Single and double edits to a minibinder against a VapC family toxin

The target was a type II toxin-antitoxin system VapC family toxin from Variovorax sp. KK3.

Target sequence: MLDTDTLIYVYKRAGNCLARLGEHDDDDIAISSINLFELRFGIAKSTNRAQMEAYVNALRERYAILDFDEVASRHGAAIRAQLQSRGTPIGPYDILIAAVALAHDLTIVTRNTREFLRVPRLRVDNWHD

Starting binder sequence: GISEMTLEEAFKFLFYLFAEEREAIRMGGKGAEKLAIVQQLLPEVIKHISDILEANNAEKDFQ

This is the structural model for those sequences.
């Protein structure tokens, strides 16, 4: 499952992210609706909205979009409680993203590895470096 | 051709070519002609995307 930063790196052809994407079958790639929200927020602020919309349209046509649903809500609640009790919080949107990834037993691909590795049992990869 | 594609068409074609490359590799020898064609097209579509984005300074939009 591709985090927002990884999706931006693919768009910018930064690091190894585009090449790494091309090494996976379509069925191995997922994007959460939370990550699409973050991309679209960037579109709303951008002077190049048409270009980013073109990218988002192409992503949605090819790759699975996963919603934050009832199963993900259980994972999200557990993550927040565990991290709060340990005094190691992560961003509120990162909790929701991690919850979707756990609900589907997916690896999160991000450059923000340090924060996501705080989530118990979450697999994390970095395609940029 | 690729040079006449819009940005949306080019990204869609890029992701399509990635899928075709994976399929061609799975086919082995039967996929060799497809693989050669796909591998010839991939750098061209990537360059076309880059030319569009760099001309419009699209990389600034994520700062």
């Amino acid at each position: 499952m591709l985090d927002t930063d990884t999706l931006i790196y693919v768009y910018k052809r930064a690091g190894n992210c585009l090449a790494r994407l091309g090494e996976h079958d379509d069925d191995d790639i997922a994007i959460s609706s939370i990550n699409l929200f973050e991309l679209r927020f960037g579109i709303a602020k951008s002077t190049n909205r048409a270009q980013m919309e073109a990218y988002v349209n192409a992503l949605r046509e090819r790759y699975a979009i996963l919603d934050f649903d009832e199963v993900a809500s259980r994972h999200g609640a557990a993550i927040r409680a565990q991290l709060q009790s340990r005094g190691t919080p992560i961003g509120p949107y990162d909790i929701l993203i991690a919850a979707v990834a756990l609900a589907h037993d997916l690896t999160i691909v991000t450059r923000n590895t340090r924060e996501f590795l705080r989530v118990p049992r979450l697999r994390v990869d970095n395609w940029h470096d | 051709g690729i040079s006449e594609m819009t940005l949306e068409e080019a990204f869609k074609f890029l992701f399509y070519l990635f899928a075709e490359e994976r399929e061609a590799i799975r086919m082995g020898g039967k996929g060799a002609e497809k693989l050669a064609i796909v591998q010839q097209l991939l750098p061209e579509v990537i360059k076309h995307i880059s030319d569009i984005l760099e001309a419009n300074n699209a990389e600034k939009d994520f700062q």

Every structure and outcome described here was predicted by a model, not measured in an experiment.

Round 1. With tyrosine in place of binder Phe18 and arginine in place of Ser50, predicted binding came out far weaker than for the starting design, which remained the running best. Phe18, in the first helix, had rested against target Leu18, Leu21 and Gly22, while Ser50, in the second, had hydrogen-bonded to target Arg13. The variant could not be placed reliably. A hydroxyl in a nonpolar patch and repulsion between arginines were both plausible causes, but neither edit was tested alone.

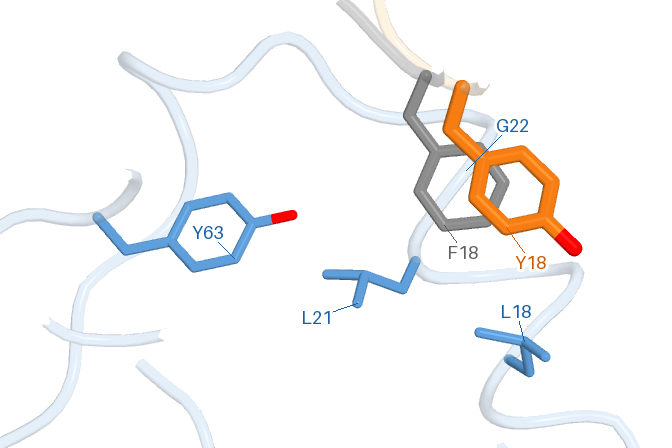
Tyrosine (orange) in place of binder Phe18 (gray), with target Leu18, Leu21, Gly22 and Tyr63 (blue). Throughout, dashed lines are the polar contacts of just the one model drawn; only those that persist from model to model count as bonds in the text.

Round 2. For valine in place of binder Asp61, the prediction was binding about equal to that of the running best, and the edit was not kept. Neither side chain at this position in the C-terminal loop made a persistent contact with the target.

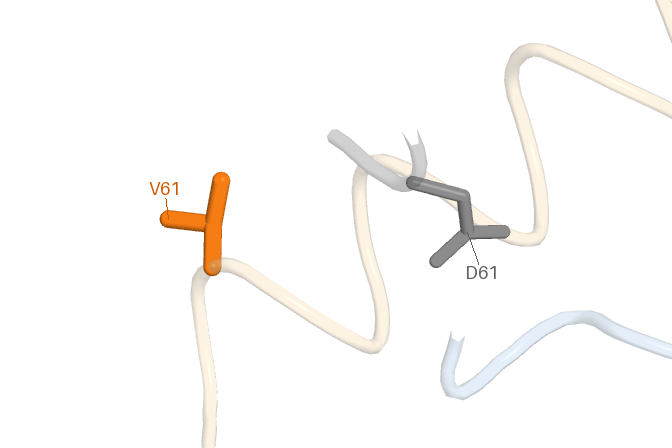
Valine in place of binder Asp61, with the old binder overlaid on the new pose and no target residue near enough to draw.

Round 3. Once glycine was put in place of binder Arg22 and tryptophan in place of Asn57, the modelled interaction was weakened, and both edits were dropped. Arg22, in the first helix, had hydrogen-bonded to the backbone of target Gly22 and lain along Glu23, His24 and Asp25; glycine only grazed Asp25. In the loop, tryptophan exchanged a marginal contact with target Asn48 for contact with target Lys12, and binder Ile46 reached target Arg13. These gains may have been too small to offset losing the arginine.

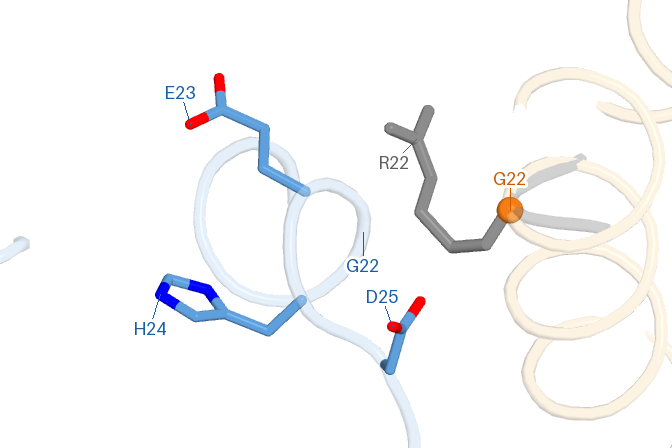
Glycine in place of binder Arg22, with target Gly22, Glu23, His24 and Asp25.

Round 4. As a result of asparagine in place of binder Glu8 and tryptophan in place of Asp61, much predicted affinity was lost, and the running best stood. Glu8, in the first helix, had touched target Ala54 and hydrogen-bonded to target Asn57; the shorter asparagine reached only Ala54, bonding to its backbone. Trp61 entered a largely hydrophobic target pocket formed by Ile8, Tyr11, Leu39, Gly42, Ile43, Met52 and Tyr55. The contacts did not readily explain so large a loss, which could not be assigned to either edit.

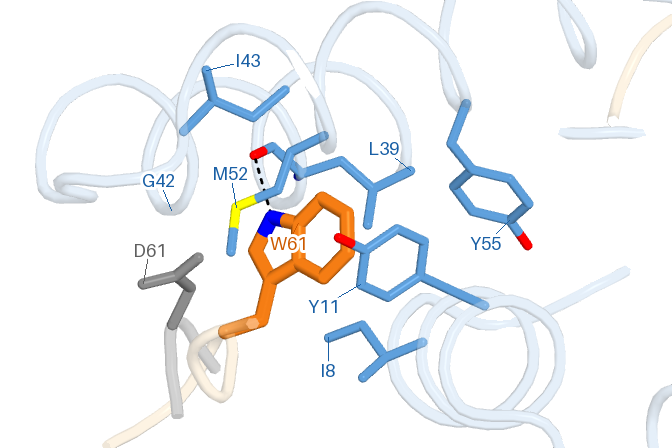
Tryptophan in place of binder Asp61, with the old binder overlaid on the new pose, among target Ile8, Tyr11, Leu39, Ile43, Met52 and Tyr55.

Round 5. With tyrosine in place of binder Phe15, computed binding came out far weaker than for the running best, and the edit was discarded. Phe15 had projected from the first helix among target Leu21, Tyr55, Ala58, Leu59, Arg62 and Tyr63. The variant had no dependable binding geometry, suggesting that this enclosed site lacked room or a hydrogen-bond partner for the added hydroxyl.

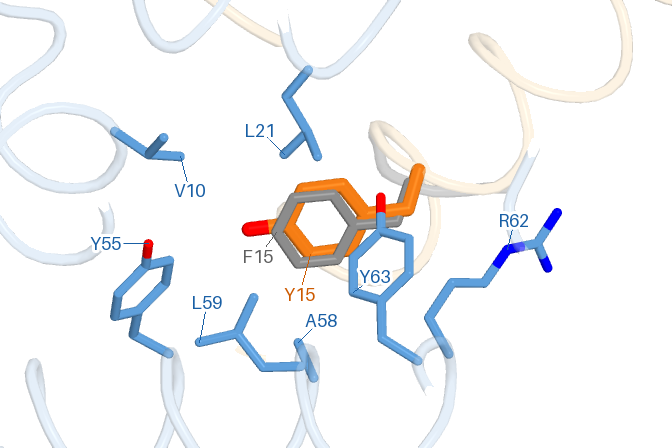
Tyrosine in place of binder Phe15, with target Val10, Leu21, Tyr55, Ala58, Leu59, Arg62 and Tyr63.

Round 6. For isoleucine in place of binder Ala58, predicted binding was essentially unchanged, and the running best was retained. This loop position had no consistent target contact before or after, so the larger hydrophobic side chain apparently had nothing to bury against.

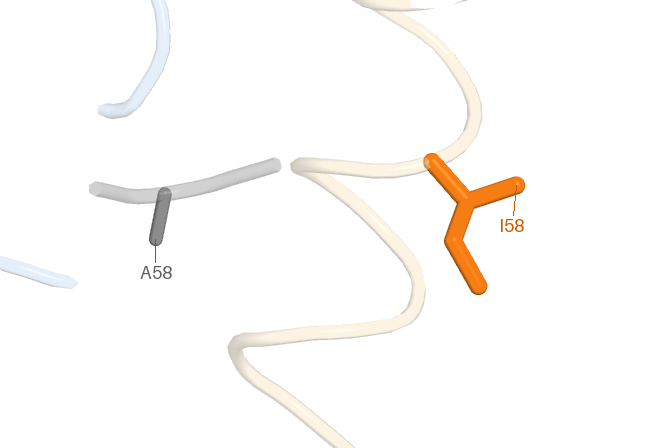
Isoleucine in place of binder Ala58, with the old binder overlaid on the new pose and no target residue near enough to draw.

Round 7. Once glutamine was put in place of binder Glu8 and valine in place of Leu53, the predicted interaction was severely undermined, and neither edit was kept. Glutamine removed the charge from the partner of target Asn57. Leu53, in the second helix, had leaned on target Tyr11 and Gln51, and valine is both shorter and less suited to a helix. Either change could have contributed, and the modelled complex was too uncertain to show new contacts.

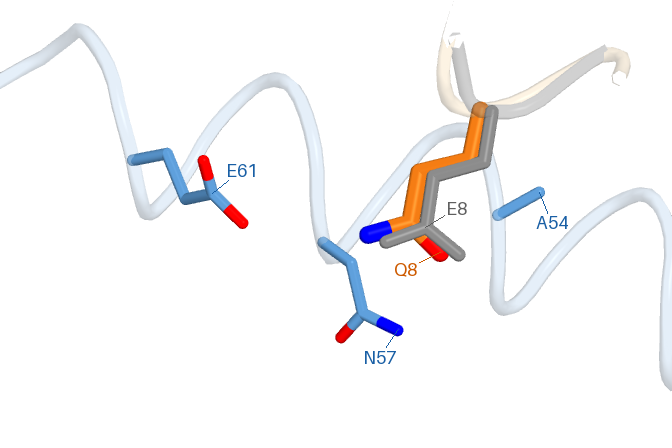
Glutamine in place of binder Glu8, with target Ala54, Asn57 and Glu61.

Round 8. As a result of lysine in place of binder Leu14, computed affinity fell far below that of the running best, and the edit was rejected. Leu14, in the first helix, had only brushed target Leu18, yet the variant could not be positioned with confidence. That slight contact did not explain the loss; lysine may have brought a charge into nonpolar surroundings or disturbed the binder's own fold.

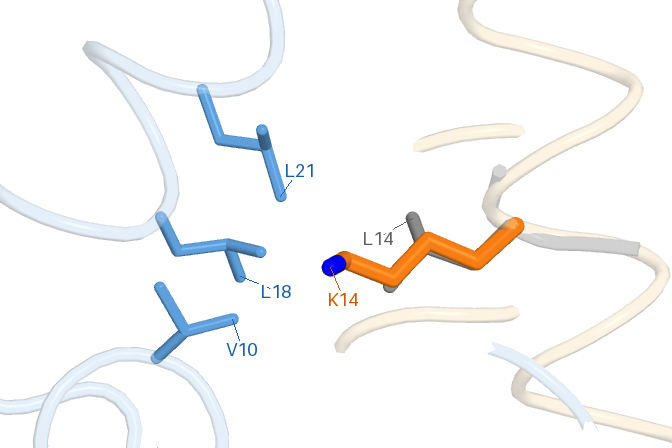
Lysine in place of binder Leu14, with the variant overlaid on the earlier pose beside target Val10, Leu18 and Leu21.

Round 9. With lysine in place of binder Glu8, predicted binding came out far weaker, and the running best stood. The edit reversed the charge beside target Ala54 and Asn57, and no reliable complex emerged. All three variants lacking Glu8 had fared much worse, consistent with a preference for an acidic side chain, although only this round isolated the position.

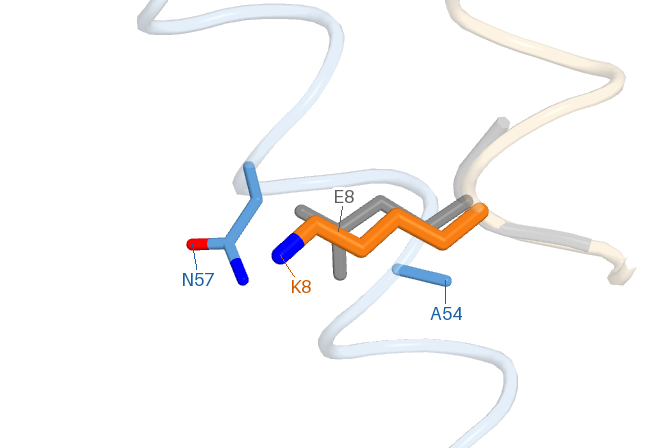
Lysine in place of binder Glu8, with target Ala54 and Asn57.

Round 10. For leucine in place of binder Phe11, the prediction was weaker binding than for the running best, and phenylalanine was retained. Phe11, in the first helix, had met both target Tyr11 and Tyr55, whereas leucine reached only Tyr55. Binder Phe15 also lost contact with target Tyr55, and binder Phe18 with target Leu21. The ring therefore seemed to help seat its neighbours as well as span the tyrosines.

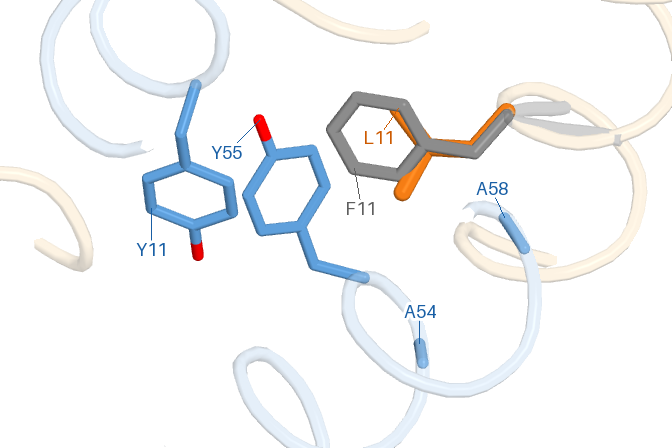
Leucine in place of binder Phe11, with target Tyr11, Ala54, Tyr55 and Ala58.

Round 11. Once lysine was put in place of binder Phe11, the modelled interaction was greatly weakened, and the edit was dropped. Without the ring against target Tyr11 and Tyr55, this variant had no trustworthy placement. Leucine had preserved part of that nonpolar contact, which probably explained why it cost less than a charged side chain.

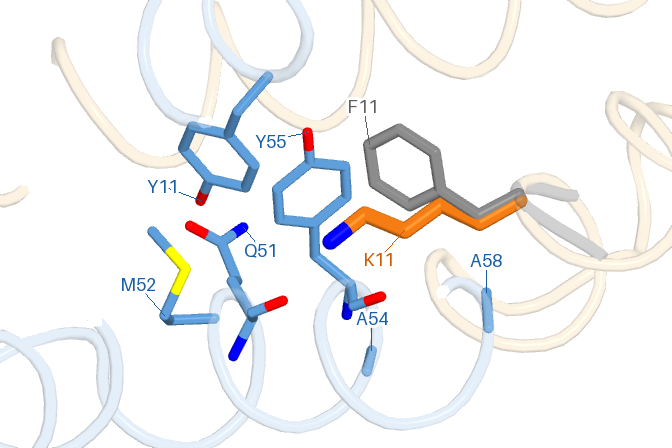
Lysine in place of binder Phe11, with the variant overlaid on the earlier pose beside target Tyr11, Gln51, Met52, Ala54, Tyr55 and Ala58.

Round 12. As a result of arginine in place of binder Lys12 and tyrosine in place of Ser50, predicted affinity was gained, and the variant became the running best. Arg12, in the first helix, kept the lysine's contact with target Ala58 and its salt bridge to target Glu61. Tyr50 traded the serine's hydrogen bond to target Arg13 for one to the backbone of target Val10, and lay against Arg13 and Leu18. Binder Asn56 also gained a hydrogen bond to target Gln51. The tyrosine's longer reach offered a plausible explanation, but the two edits were not separated.

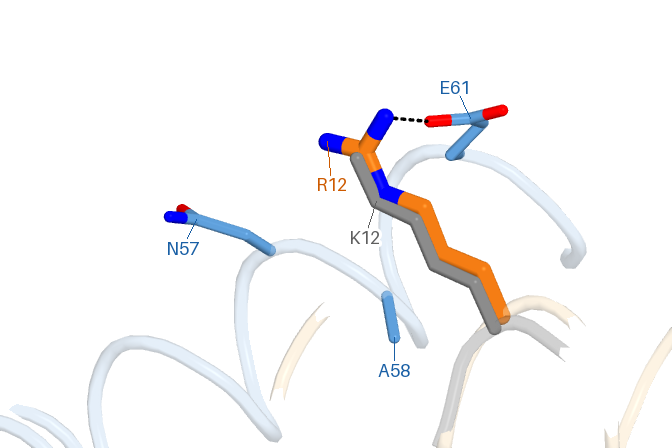
Arginine in place of binder Lys12, with target Asn57, Ala58 and Glu61.

Round 13. With serine in place of binder Phe18, computed binding came out far weaker than for the new running best, and the edit was discarded. The ring had covered target Leu18, Leu21 and Gly22, whereas serine scarcely reached Gly22. Uncovering the two leucines probably outweighed gains elsewhere, including a salt bridge between binder Arg22 and target Asp25.

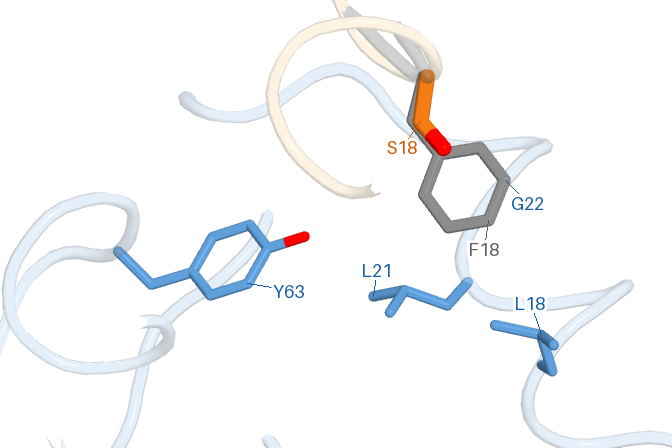
Serine in place of binder Phe18, with target Leu18, Leu21, Gly22 and Tyr63.

Round 14. For threonine in place of binder Lys60, predicted binding improved on the running best, and the edit was carried forward. This loop lysine had only skimmed target Thr47, and threonine made no lasting target contact. Elsewhere, binder Tyr50 and Ala58 gained contact with target Tyr11, and binder Asn56 formed a backbone hydrogen bond to target Asn48. The benefit thus appeared indirect, perhaps arising from a shift in the loop's conformation.

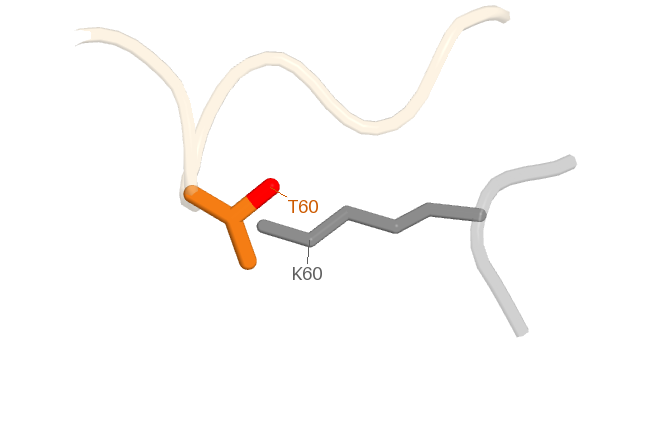
Threonine in place of binder Lys60, with the old binder overlaid on the new pose and no target residue near enough to draw.

Round 15. Once tryptophan was put in place of binder Phe62, the modelled interaction was strengthened, giving a new running best. Phe62 had already reached from the loop into the pocket lined by target Ile8, Tyr11, Leu39, Ile43, Met52 and Tyr55. Tryptophan kept those contacts, added target Gly42 and Val56, and hydrogen-bonded to the backbone of Leu39. Its larger ring probably filled the pocket better while supplying an NH donor that phenylalanine lacks.

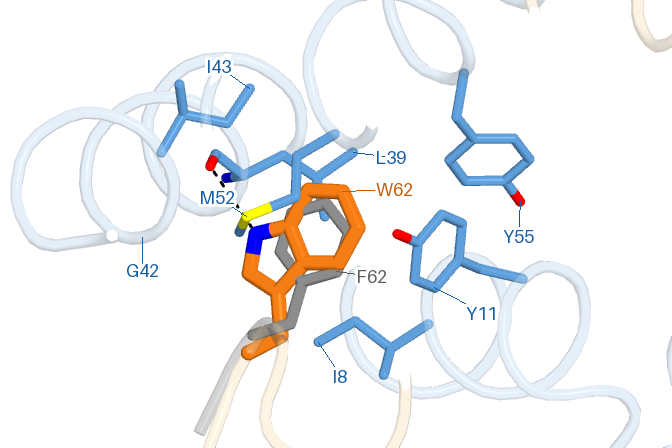
Tryptophan in place of binder Phe62, with target Ile8, Tyr11, Leu39, Gly42, Ile43, Met52 and Tyr55.

Round 16. As a result of asparagine in place of binder Leu7 and lysine in place of Arg22, predicted affinity was lost, and the running best stood. Leu7, in the first helix, had sat against target Gln51 and Ala54, which asparagine touched only lightly. Lys22 reproduced the arginine's contacts with target Gly22 through Asp25, including the hydrogen bond. The contacts pointed to reduced nonpolar packing at binder position 7, although a cost from lysine could not be excluded.

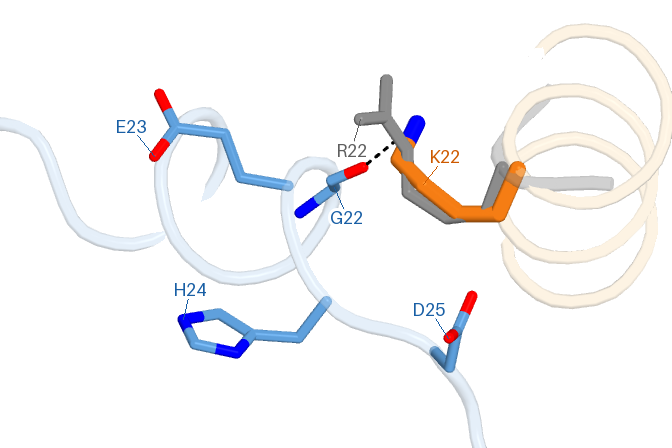
Lysine in place of binder Arg22, with target Gly22, Glu23, His24 and Asp25.

Round 17. With tryptophan in place of binder Leu53, predicted binding came out far weaker than for the running best, and leucine was retained. Tryptophan kept the contact with target Tyr11, bonded to its backbone and reached target Lys12. However, binder Ile46 left target Leu18, and hydrogen bonds were lost from binder Asn56 to target Asn48 and from binder Asp61 to target Gln51. The bulky ring may have displaced the second helix and the loop beyond it.

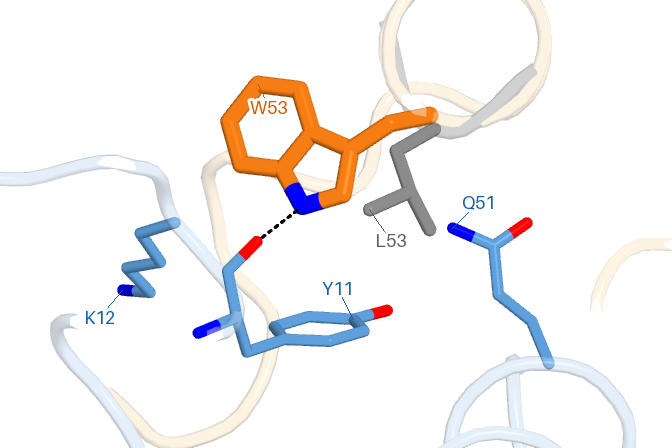
Tryptophan in place of binder Leu53, with target Tyr11, Lys12 and Gln51.

Round 18. For tryptophan in place of binder Tyr50, computed binding was about equal to that of the running best, and the edit was not adopted. Both rings lay against target Tyr11, Arg13 and Leu18. The hydrogen bond to the target backbone moved from Val10 to Tyr11, and binder Ile46 lost contact with target Leu18. This site appeared to accept either aromatic hydrogen-bond donor.

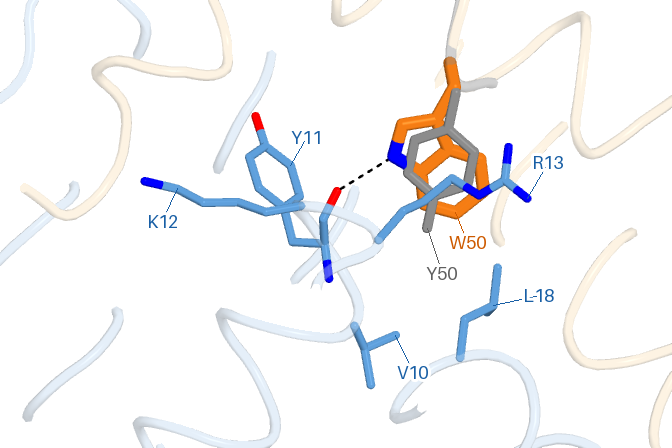
Tryptophan in place of binder Tyr50, with target Val10, Tyr11, Lys12, Arg13 and Leu18.

The best design overall came from round 15 and carried arginine in place of Lys12, tyrosine in place of Ser50, threonine in place of Lys60 and tryptophan in place of Phe62. Its interface was modelled with confidence, and its predicted binding was far stronger than that of the starting design.

Final binder sequence: GISEMTLEEAFRFLFYLFAEEREAIRMGGKGAEKLAIVQQLLPEVIKHIYDILEANNAETDWQ

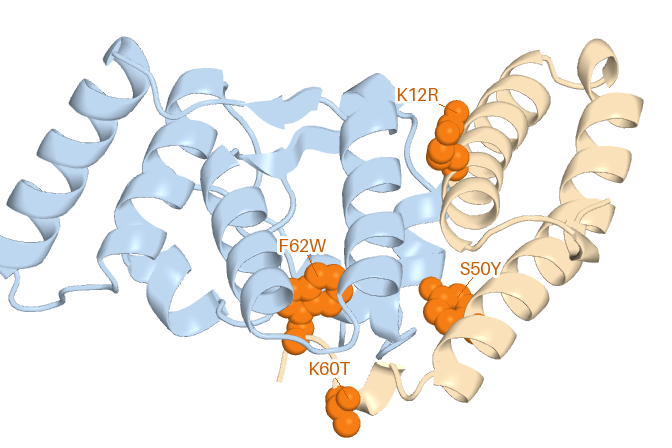
The whole final complex, with the target pale blue, the binder pale orange and the side chains that differ from the start as orange spheres.

The predictions favored a first helix bearing three phenylalanines: Phe11 against target Tyr11 and Tyr55, Phe15 among target Leu21, Tyr55, Leu59 and Tyr63, and Phe18 over target Leu18 and Leu21. They also favored keeping binder Leu14, and binder Glu8 beside target Asn57. Paired edits gave less certain support for binder Leu7 and for a long basic side chain at position 22, near target Glu23 and Asp25.

In the rest of the binder, the predictions favored tyrosine or tryptophan at position 50, within bonding reach of the target backbone, along with leucine at 53 and threonine over lysine at 60. At position 62 they favored tryptophan, filling the pocket around target Leu39. Entering that pocket from position 61 had not been enough in a variant that also lacked Glu8.

The predictions weighed against lysine at binder positions 8, 11 or 14, smaller side chains at 11 or 18, an added hydroxyl at 15 and tryptophan at 53. Overall, they favored adding contacts through the second helix and C-terminal loop while leaving the aromatic face of the first helix intact.